Interviewer: The target is the 21 kDa protein-like protein from Typha, or possibly one domain of it: MEVQTTTLLVLLFFGSISCNAARVYDSKKATTNANDDFITLSCQNTTYPRTCVASLSGFSSTIRSSLLELSRAAVSVTLTAAVDTSALVNRLSTKGALTPQEAAAVEDCVAMVGNSVKELEKSLDAMEGLRRSWEAVAVENVQTWVSAALTDENTCMGGFEGGDVDGVVKRVVRRHVVGLAQLTSNALALLAGLSNSSP

The starting nanobody, numbered sequentially along its chain, is: QVQLQESGGGLVQAGGSLRLSCAASGRTDYIHRIGWFRQAPGTEREFVAAIRWNSGTTYYADSVKGRFTISIDKAKNTVYLQMNSLKPEDTAVYYCAAKSISSPSFTYDYWGQGTQVTVSS

Folding the sequences together gives this model.
Amino acid sequence: MEVQTTTLLVLLFFGSISCNAARVYDSKKATTNANDDFITLSCQNTTYPRTCVASLSGFSSTIRSSLLELSRAAVSVTLTAAVDTSALVNRLSTKGALTPQEAAAVEDCVAMVGNSVKELEKSLDAMEGLRRSWEAVAVENVQTWVSAALTDENTCMGGFEGGDVDGVVKRVVRRHVVGLAQLTSNALALLAGLSNSSP
Amino acid sequence: QVQLQESGGGLVQAGGSLRLSCAASGRTDYIHRIGWFRQAPGTEREFVAAIRWNSGTTYYADSVKGRFTISIDKAKNTVYLQMNSLKPEDTAVYYCAAKSISSPSFTYDYWGQGTQVTVSS
């Protein structure tokens, strides 16, 4: 079985045979190896490096070796997760099958994730402007907005820390919001690199 | 996934008007912007106008400012390009395109098939 299961077995047992199978798949990915290396190296500076690589590796040919494009991609995938999370919490808020404590916590998350979406949209718009004309103030504004988005996401998660909301609703909401917060944190770390490396 | 369908192209005399429509379907909650582009034979595709899906903010190429108006009806998921005072140099295939929030490069990733606009003198 050439591809599906051999990754684990090949890593455990093979040298030269792994090279032959890797050579076939490496030729399909050889043109993107330098771009993948840039993403991996840049993601080392984030709090969640594996999440960072996983979220961005599909865009390696678009990002190439541009920290600006990497950071824009990170904001983009984060905004996508925020939109999906907002849709989730809005559906939960409107379905009407919540305890009063759950309804209060979900409603807080509707507001907080909604704010996160707004901050991330502004960030993406401002980053398009940086492609045309570098402005340190625009970079600072983006960093501020993404930081505010992270704060709002953390506030949403904080609303579920009481035991009176334990249950399936809490688990579903926290899974999505924790994932969103990790993406937001990684984006913020990458954005910090823009201040360090650009005029 | 966003799908786009243009309509409204045709033949018109110089000085005339046409209205193009761009109907969006699929994950329209991911749309950040809808833009119109055009391409004449032997040329590169050029930007014409764009509108932000949520805010309604508009952008125009200098060559069409004052003559073209872009608008949106979000209830119908449709963007319109009203083209007035048409000139022979406006002759092209017009494409609508969507810039998705999910695009890492923040570029137009989704394109319609195009609609022909021909302005005769």
């Amino acid at each position: 079985m050439e591809v599906q299961t051999t990754t684990l077995l090949v890593l455990l047992f093979f040298g030269s045979i792994s090279c032959n199978a890797a050579r076939v798949y490496d030729s399909k990915k050889a043109t993107t190896n330098a771009n993948d290396d840039f993403i991996t190296l840049s993601c080392q500076n984030t709090t969640y490096p594996r999440t960072c690589v996983a979220s961005l590796s599909g865009f390696s040919s678009t990002i190439r070796s541009s920290l600006l494009e990497l950071s824009r991609a990170a904001v983009s995938v984060t905004l996508t997760a925020a939109v999906d999370t907002s849709a989730l919490v809005n559906r939960l808020s409107t379905k009407g099958a919540l305890t009063p404590q759950e309804a209060a916590a979900v409603e807080d998350c509707v507001a907080m994730v909604g704010n996160s979406v707004k901050e991330l949209e502004k960030s993406l718009d401002a980053m398009e402007g940086l492609r045309r004309s570098w402005e340190a103030v625009a970079v600072e504004n983006v960093q501020t907005w993404v930081s505010a988005a992270l704060t709002d996401e953390n506030t949403c998660m904080g609303g579920f820390e009481g035991g009176d909301v334990d249950g399936v609703v809490k688990r579903v909401v926290r899974r999505h919001v924790v994932g969103l917060a990790q993406l937001t944190s990684n984006a913020l770390a990458l954005l910090a690199g823009l201040s360090n490396s650009s005029p | 996934q966003v799908q786009l369908q243009e309509s409204g192209g045709g033949l018109v005399q110089a000085g005339g008007s046409l209205r193009l429509s761009c109907a969006a379907s699929g994950r329209t909650d991911y749309i950040h912007r809808i833009g119109w582009f055009r391409q004449a034979p032997g040329t590169e595709r050029e930007f014409v106008a764009a509108i932000r899906w949520n805010s309604g903010t508009t952008y125009y190429a200098d060559s069409v400012k004052g003559r073209f108006t872009i608008s949106i009806d979000k209830a119908k998921n449709t963007v319109y390009l009203q083209m007035n005072s048409l000139k022979p140099e406006d002759t092209a295939v017009y494409y609508c395109a969507a810039k998705s929030i999910s695009s890492p490069s923040f570029t137009y990733d989704y394109w319609g098939q195009g609609t022909q606009v021909t302005v005769s003198s």

Designer: Every structure and outcome here is a prediction, and none rests on a binding measurement.

Interviewer: The first trial is N54Y, in the binder's CDR2, where the asparagine hydrogen-bonds to target E121. What happens?

Designer: Predicted affinity increases, making this the incumbent, the design to beat. Y54 lies against target V83, V117 and E121, with a backbone hydrogen bond to E121. The ring probably helps by covering the greasy valines, though the binder also repositions, gaining contacts around E121 and losing others, including its R27 salt bridge to target D84.

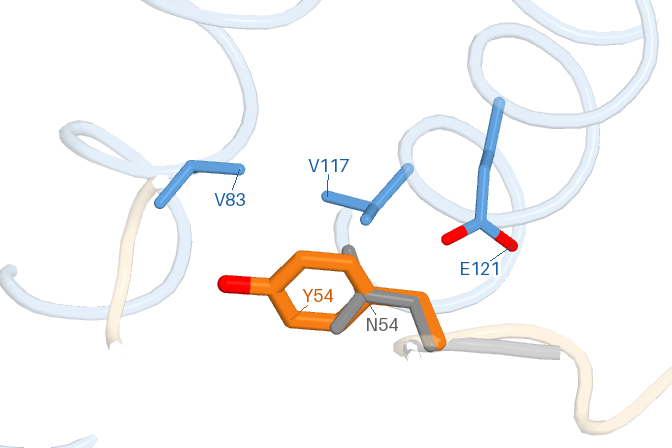
N54Y near target V83, V117 and E121, with the old binder overlaid on the new pose, the old side chain gray, the new one orange and target residues blue. Dashes in these pictures mark polar contacts in a single prediction; the discussion ignores those that don't recur across predictions.

Interviewer: How about R52K in CDR2 with K99H in CDR3? R52 rests against target E121 and K122 and salt-bridges to D125, while K99 pairs with target E128.

Designer: The design is predicted to bind far more weakly, so the incumbent stays. No reliable binding arrangement emerges. Disturbing both links to these acidic residues may be too much, but the swaps can't be judged separately.

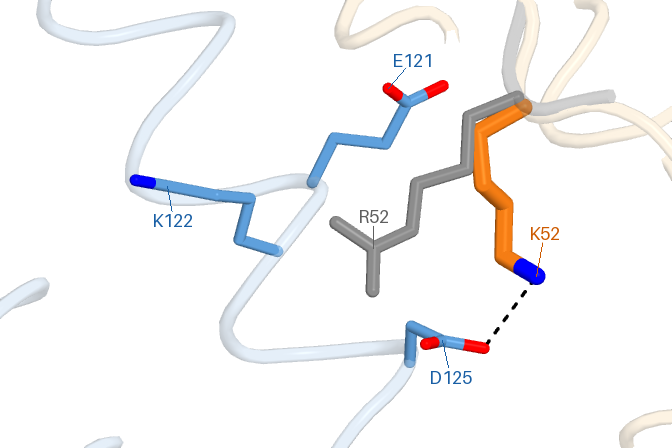
R52K beside target E121, K122 and D125.

Interviewer: In CDR1, D29 only grazes target V83. What does D29R do?

Designer: It brings a large increase in predicted affinity and is carried forward. R29 salt-bridges to target D84 and lies along V83 and A87. Elsewhere, binder I101 regains contact with V83, while F106 loses touch with target E128. Arginine likely suits this spot because its tip complements an acid and its long stem covers nonpolar surface.

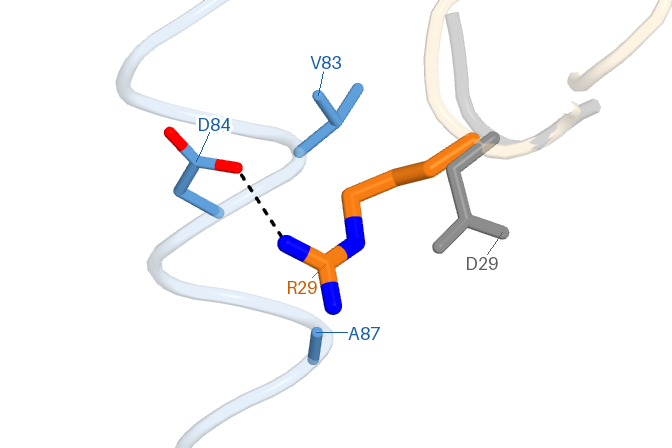
D29R with target V83, D84 and A87.

Interviewer: Next is I101L in CDR3. The isoleucine touches target S76, L79 and V83, and makes a backbone hydrogen bond to S76.

Designer: Predicted affinity decreases sharply, and I101 stays. Of those contacts, leucine keeps only L79, and binder R29, H32 and W53 each lose a contact too. The two side chains are equally large and greasy, so shape is the likely cause: isoleucine branches closer to the backbone.

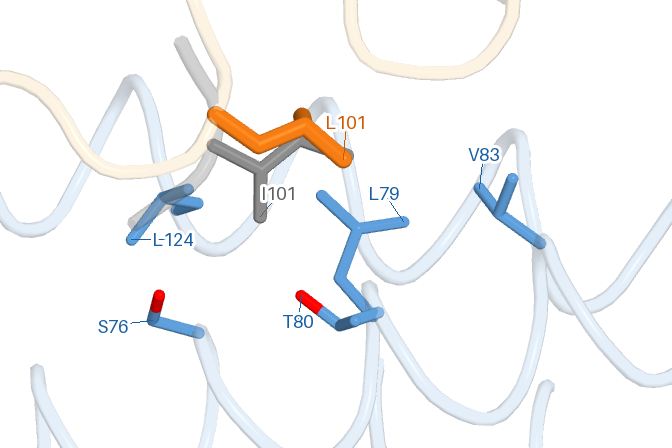
I101L among target S76, L79, T80, V83 and L124.

Interviewer: What about H32F in CDR1 with F106Y in CDR3? H32 sits against target E121, L124 and D125, and F106 against target R131 and R132.

Designer: This version is predicted to bind more tightly and becomes the incumbent. F32 keeps the histidine's partners and adds target L79. Y106 hydrogen-bonds to target E69 and R72 and lies against R72, E128 and R131. A greasier residue beside leucines and a hydroxyl among charges both make sense, but neither can take sole credit.

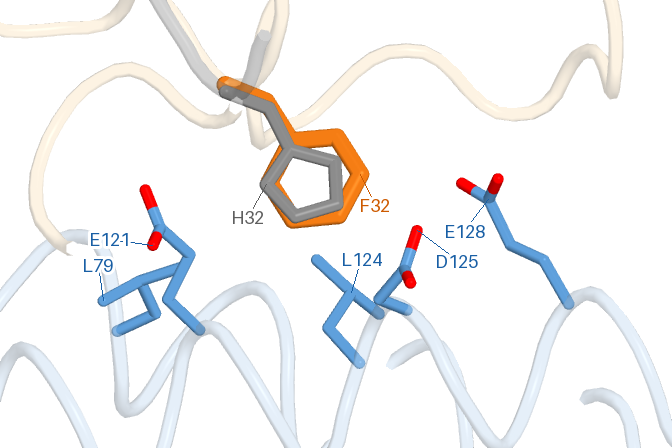
H32F near target L79, E121, L124 and D125.

Interviewer: S102 in CDR3 just brushes target F59. How does S102L fare?

Designer: Predicted affinity is essentially unchanged, so the serine remains. Leucine reaches target F59, S76, V77 and T80, and the contacts don't explain why this brings no gain.

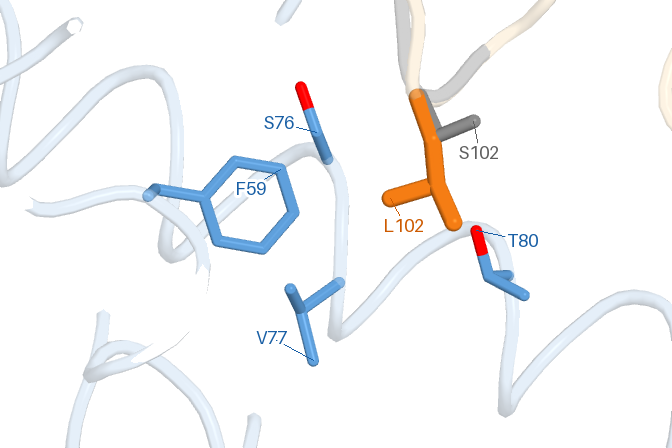
S102L beside target F59, S76, V77 and T80.

Interviewer: The binder's Y59, in CDR2, hydrogen-bonds to target D125. And Y59G?

Designer: It is predicted to bind about as tightly, and the incumbent stands. Glycine makes no lasting contact, so that hydrogen bond seems dispensable, perhaps because binder R33 and R52 already engage D125.

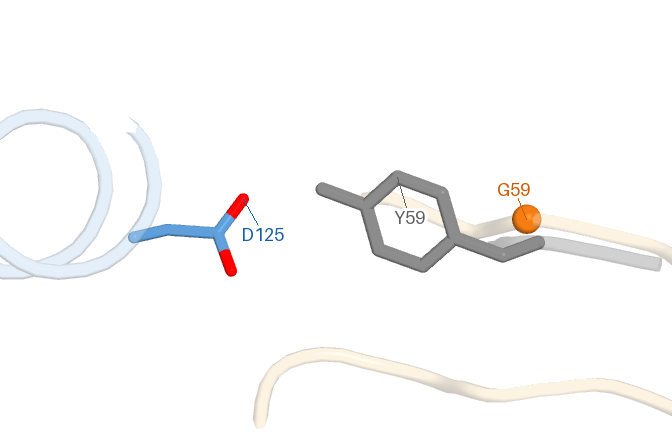
Y59G and target D125.

Interviewer: Now take K99H with S103E, both in CDR3. K99 salt-bridges to target E128 but also sits near the positive R72, which S103 skims.

Designer: Predicted affinity decreases, and neither is kept. H99 has no stable partner, and E103 still only skims R72. Histidine is shorter and mostly uncharged, so the lost salt bridge is a plausible cause, though S103E may contribute.

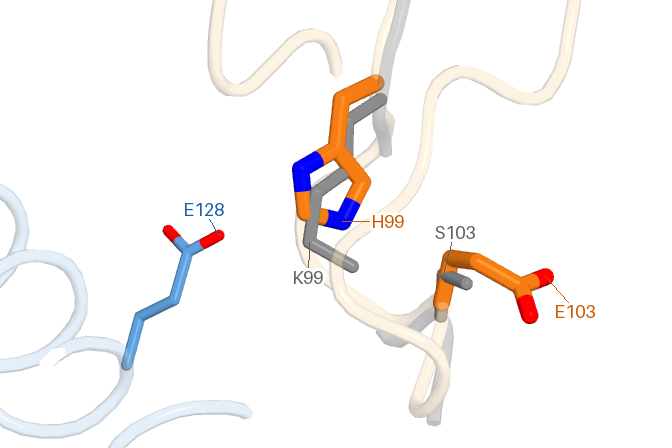
K99H and S103E, with target E128.

Interviewer: What if K99, between target E128 and R72, is swapped as K99E, together with S105D? S105, also in CDR3, has only a glancing contact with R72.

Designer: That design is predicted to bind much more weakly and is set aside. The binder settles differently, with E99 lacking a consistent partner and D105 hardly reaching target R131. Neither acid forms a salt bridge with the arginines, and extra negative charge may be unwelcome near E128.

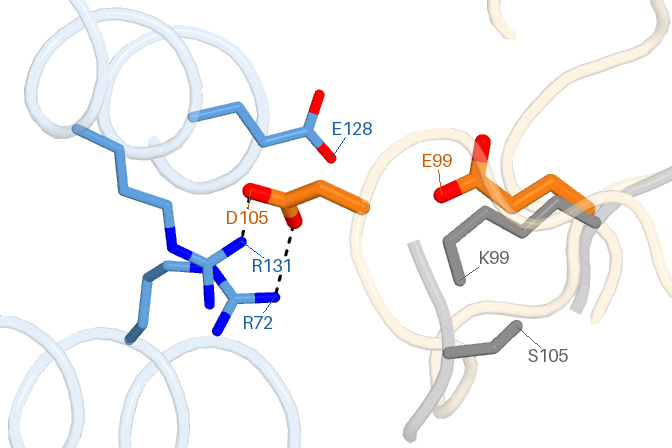
K99E and S105D near target R72, E128 and R131, with the old binder overlaid on the new pose.

Interviewer: And K99E alone, changing that same lysine beside target E128 and R72?

Designer: Predicted affinity decreases, though less steeply, and K99 stays. E99 again finds no partner, while binder S103 gains a backbone hydrogen bond to R72. The lysine's attraction to E128 apparently outweighs any repulsion from R72. The comparison also suggests that S105D adds to the loss in the previous trial.

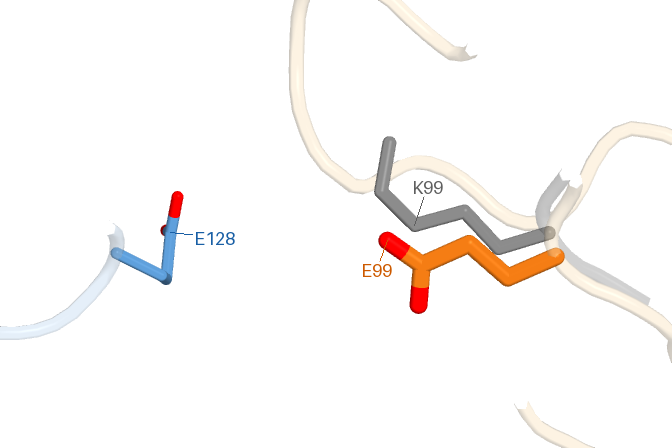
K99E and target E128.

Interviewer: Back in CDR1, F32 contacts target L79, E121, L124 and D125. What comes of F32L?

Designer: Predicted affinity holds about level, and the incumbent keeps F32. Leucine touches only E121 and L124. An aromatic ring therefore looks optional, perhaps as long as a nonpolar side chain reaches L124.

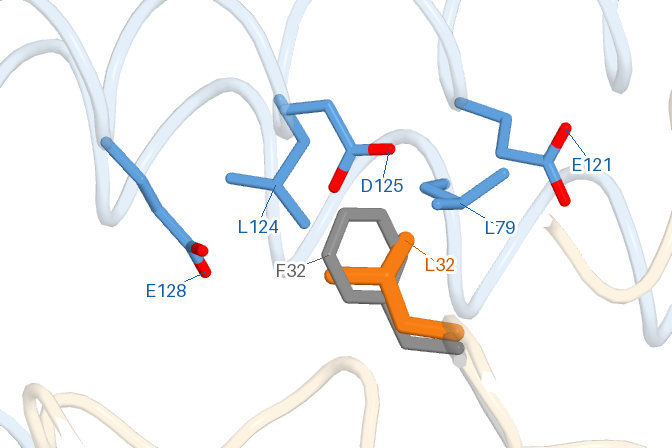
F32L among target L79, E121, L124 and D125.

Interviewer: Y54 covers target V83 and V117, with its backbone bonded to E121. What about Y54K?

Designer: There is a large decrease in predicted affinity, so the tyrosine stays. Lysine touches E121 and keeps the backbone bond but leaves both valines. Binder R52 also loses its salt bridge, W53 its bond to E121, and I101 its contact with V83. This position seems to need nonpolar coverage more than a charge opposite to E121's.

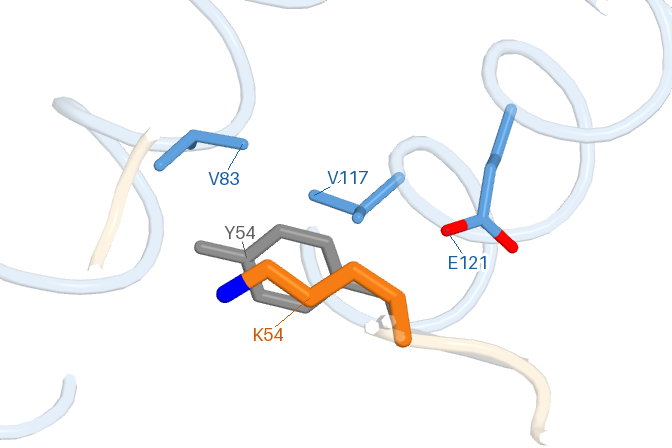
Y54K beside target V83, V117 and E121.

Interviewer: Consider K99H with I101R. K99 pairs with target E128 near R72, and I101 nestles against target S76, L79 and V83.

Designer: The result is predicted to bind far more weakly, and both swaps are dropped. The binder can't be placed with confidence. Putting a charge on a greasy patch while removing a salt bridge could explain it, though their shares are unknown.

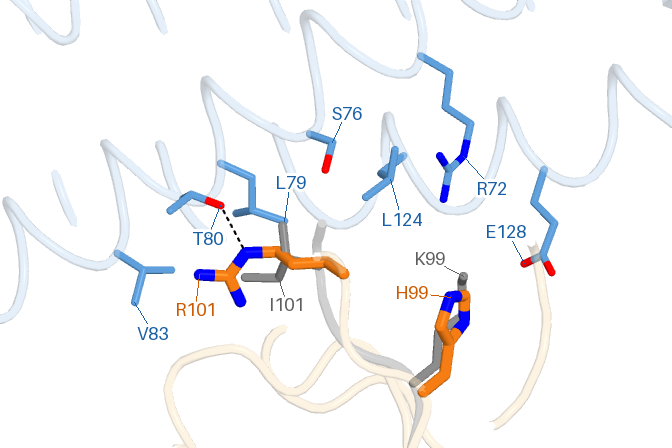
K99H and I101R near target R72, S76, L79, V83 and E128.

Interviewer: What about R33H in CDR1 with Y54A in CDR2? R33 salt-bridges to target D125 and E128, and Y54 lies over V83 and V117 while bonding to E121.

Designer: Predicted affinity decreases greatly, leaving the incumbent in place. H33 scarcely reaches D125, and A54 retains only the backbone bond to E121. Charge pairing and valine coverage vanish together, so either or both could be responsible.

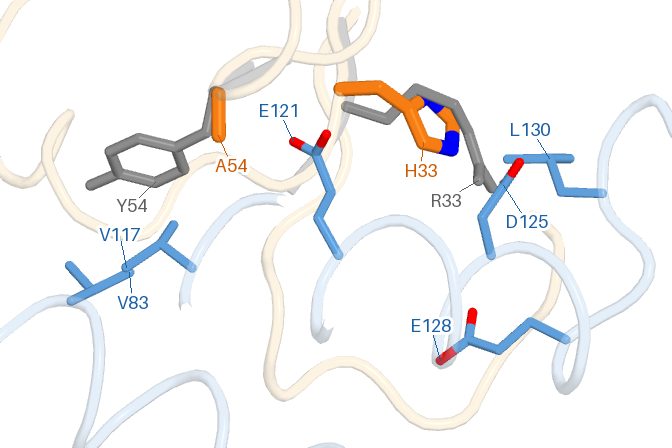
R33H and Y54A with target V83, V117, E121, D125 and E128.

Interviewer: Y30 in CDR1 rests on target T80, V83 and D84, and hydrogen-bonds to D84. How does Y30W do?

Designer: It makes no real difference to predicted affinity and isn't adopted. Tryptophan lets go of T80 and V83 but still touches and hydrogen-bonds to D84. Its ring NH can presumably stand in for the tyrosine hydroxyl.

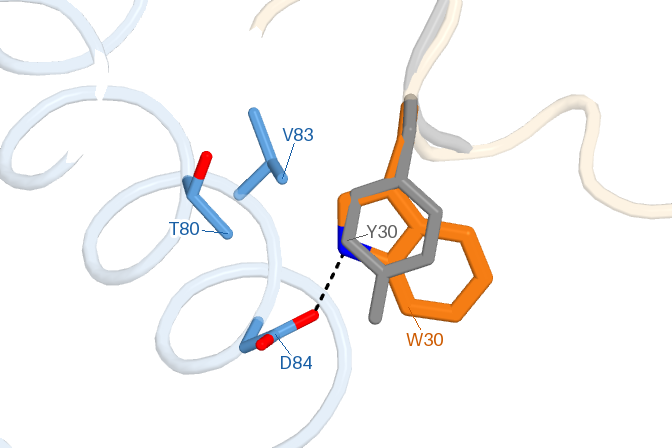
Y30W beside target T80, V83 and D84.

Interviewer: And S105I, where the CDR3 serine lightly touches target R72?

Designer: The variant is predicted to bind more weakly, so S105 remains. Isoleucine makes no persistent contact, which explains little. Since aspartate also seems unfavorable here, the loop may prefer a small, neutral residue.

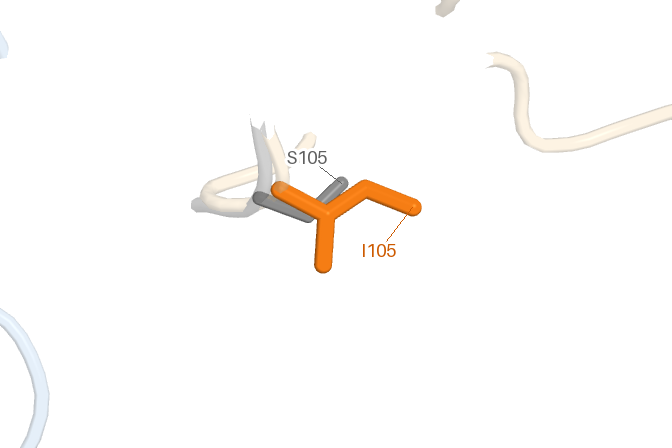
S105I, with no target residue close enough to be drawn.

Interviewer: Then there's Y30F with F32V in CDR1. Y30 touches target T80 and V83 and hydrogen-bonds to D84, while F32 meets target L79, E121, L124 and D125.

Designer: Predicted affinity decreases steeply, and neither swap is kept. F30 still touches V83 and D84 but has no hydroxyl to bond with, and V32 reaches only E121. Binder R33 loses its salt bridge to E128, R29 its contact with A87, and I101 its contact with V83. The tolerated W30 and L32 preserve the D84 bond and the L124 contact, so losing these may matter, though the effects aren't separated.

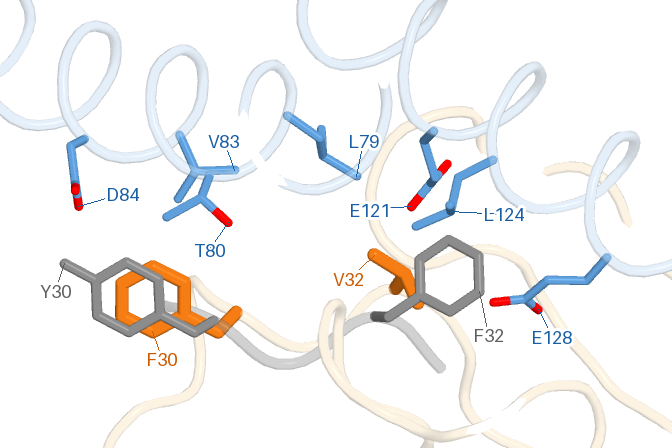
Y30F and F32V near target L79, T80, V83, D84, E121 and L124.

Interviewer: Which design is best overall?

Designer: The one carrying D29R, H32F, N54Y and F106Y. It has a confidently modelled interface and is predicted to bind far more tightly than the starting nanobody: QVQLQESGGGLVQAGGSLRLSCAASGRTRYIFRIGWFRQAPGTEREFVAAIRWYSGTTYYADSVKGRFTISIDKAKNTVYLQMNSLKPEDTAVYYCAAKSISSPSYTYDYWGQGTQVTVSS

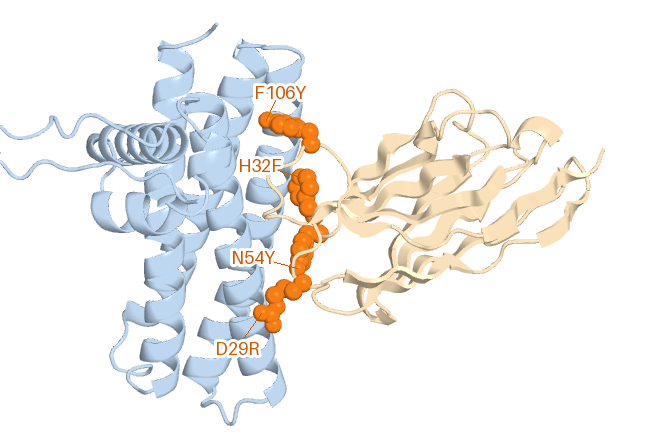
The whole final complex, with the target pale blue, the binder pale orange and side chains that differ from the start as orange spheres.

Interviewer: So what does this target want from a binder?

Designer: The predictions favor nonpolar coverage of its helices, bordered by positive charges that meet its acids. For coverage, they favor binder Y54 over target V83 and V117, I101 against S76, L79 and V83, and phenylalanine or leucine at 32 against L124.

For charge, they favor binder R29 at target D84 and K99 at E128. Binder R33, bridging D125 and E128, and R52, at D125, also look worth keeping, though each is changed only in combination. Position 30 appears to suit an aromatic residue that donates a hydrogen bond to D84, and Y106 fits among target E69, R72 and R131. Binder positions 59 and 102 show some tolerance.

The predictions argue against lysine at 54, even a subtle reshaping of I101, giving up the positive charge at 99, and a bulky or acidic residue at 105. They also warn against shrinking 32 to valine while removing the hydrogen-bond donor at 30.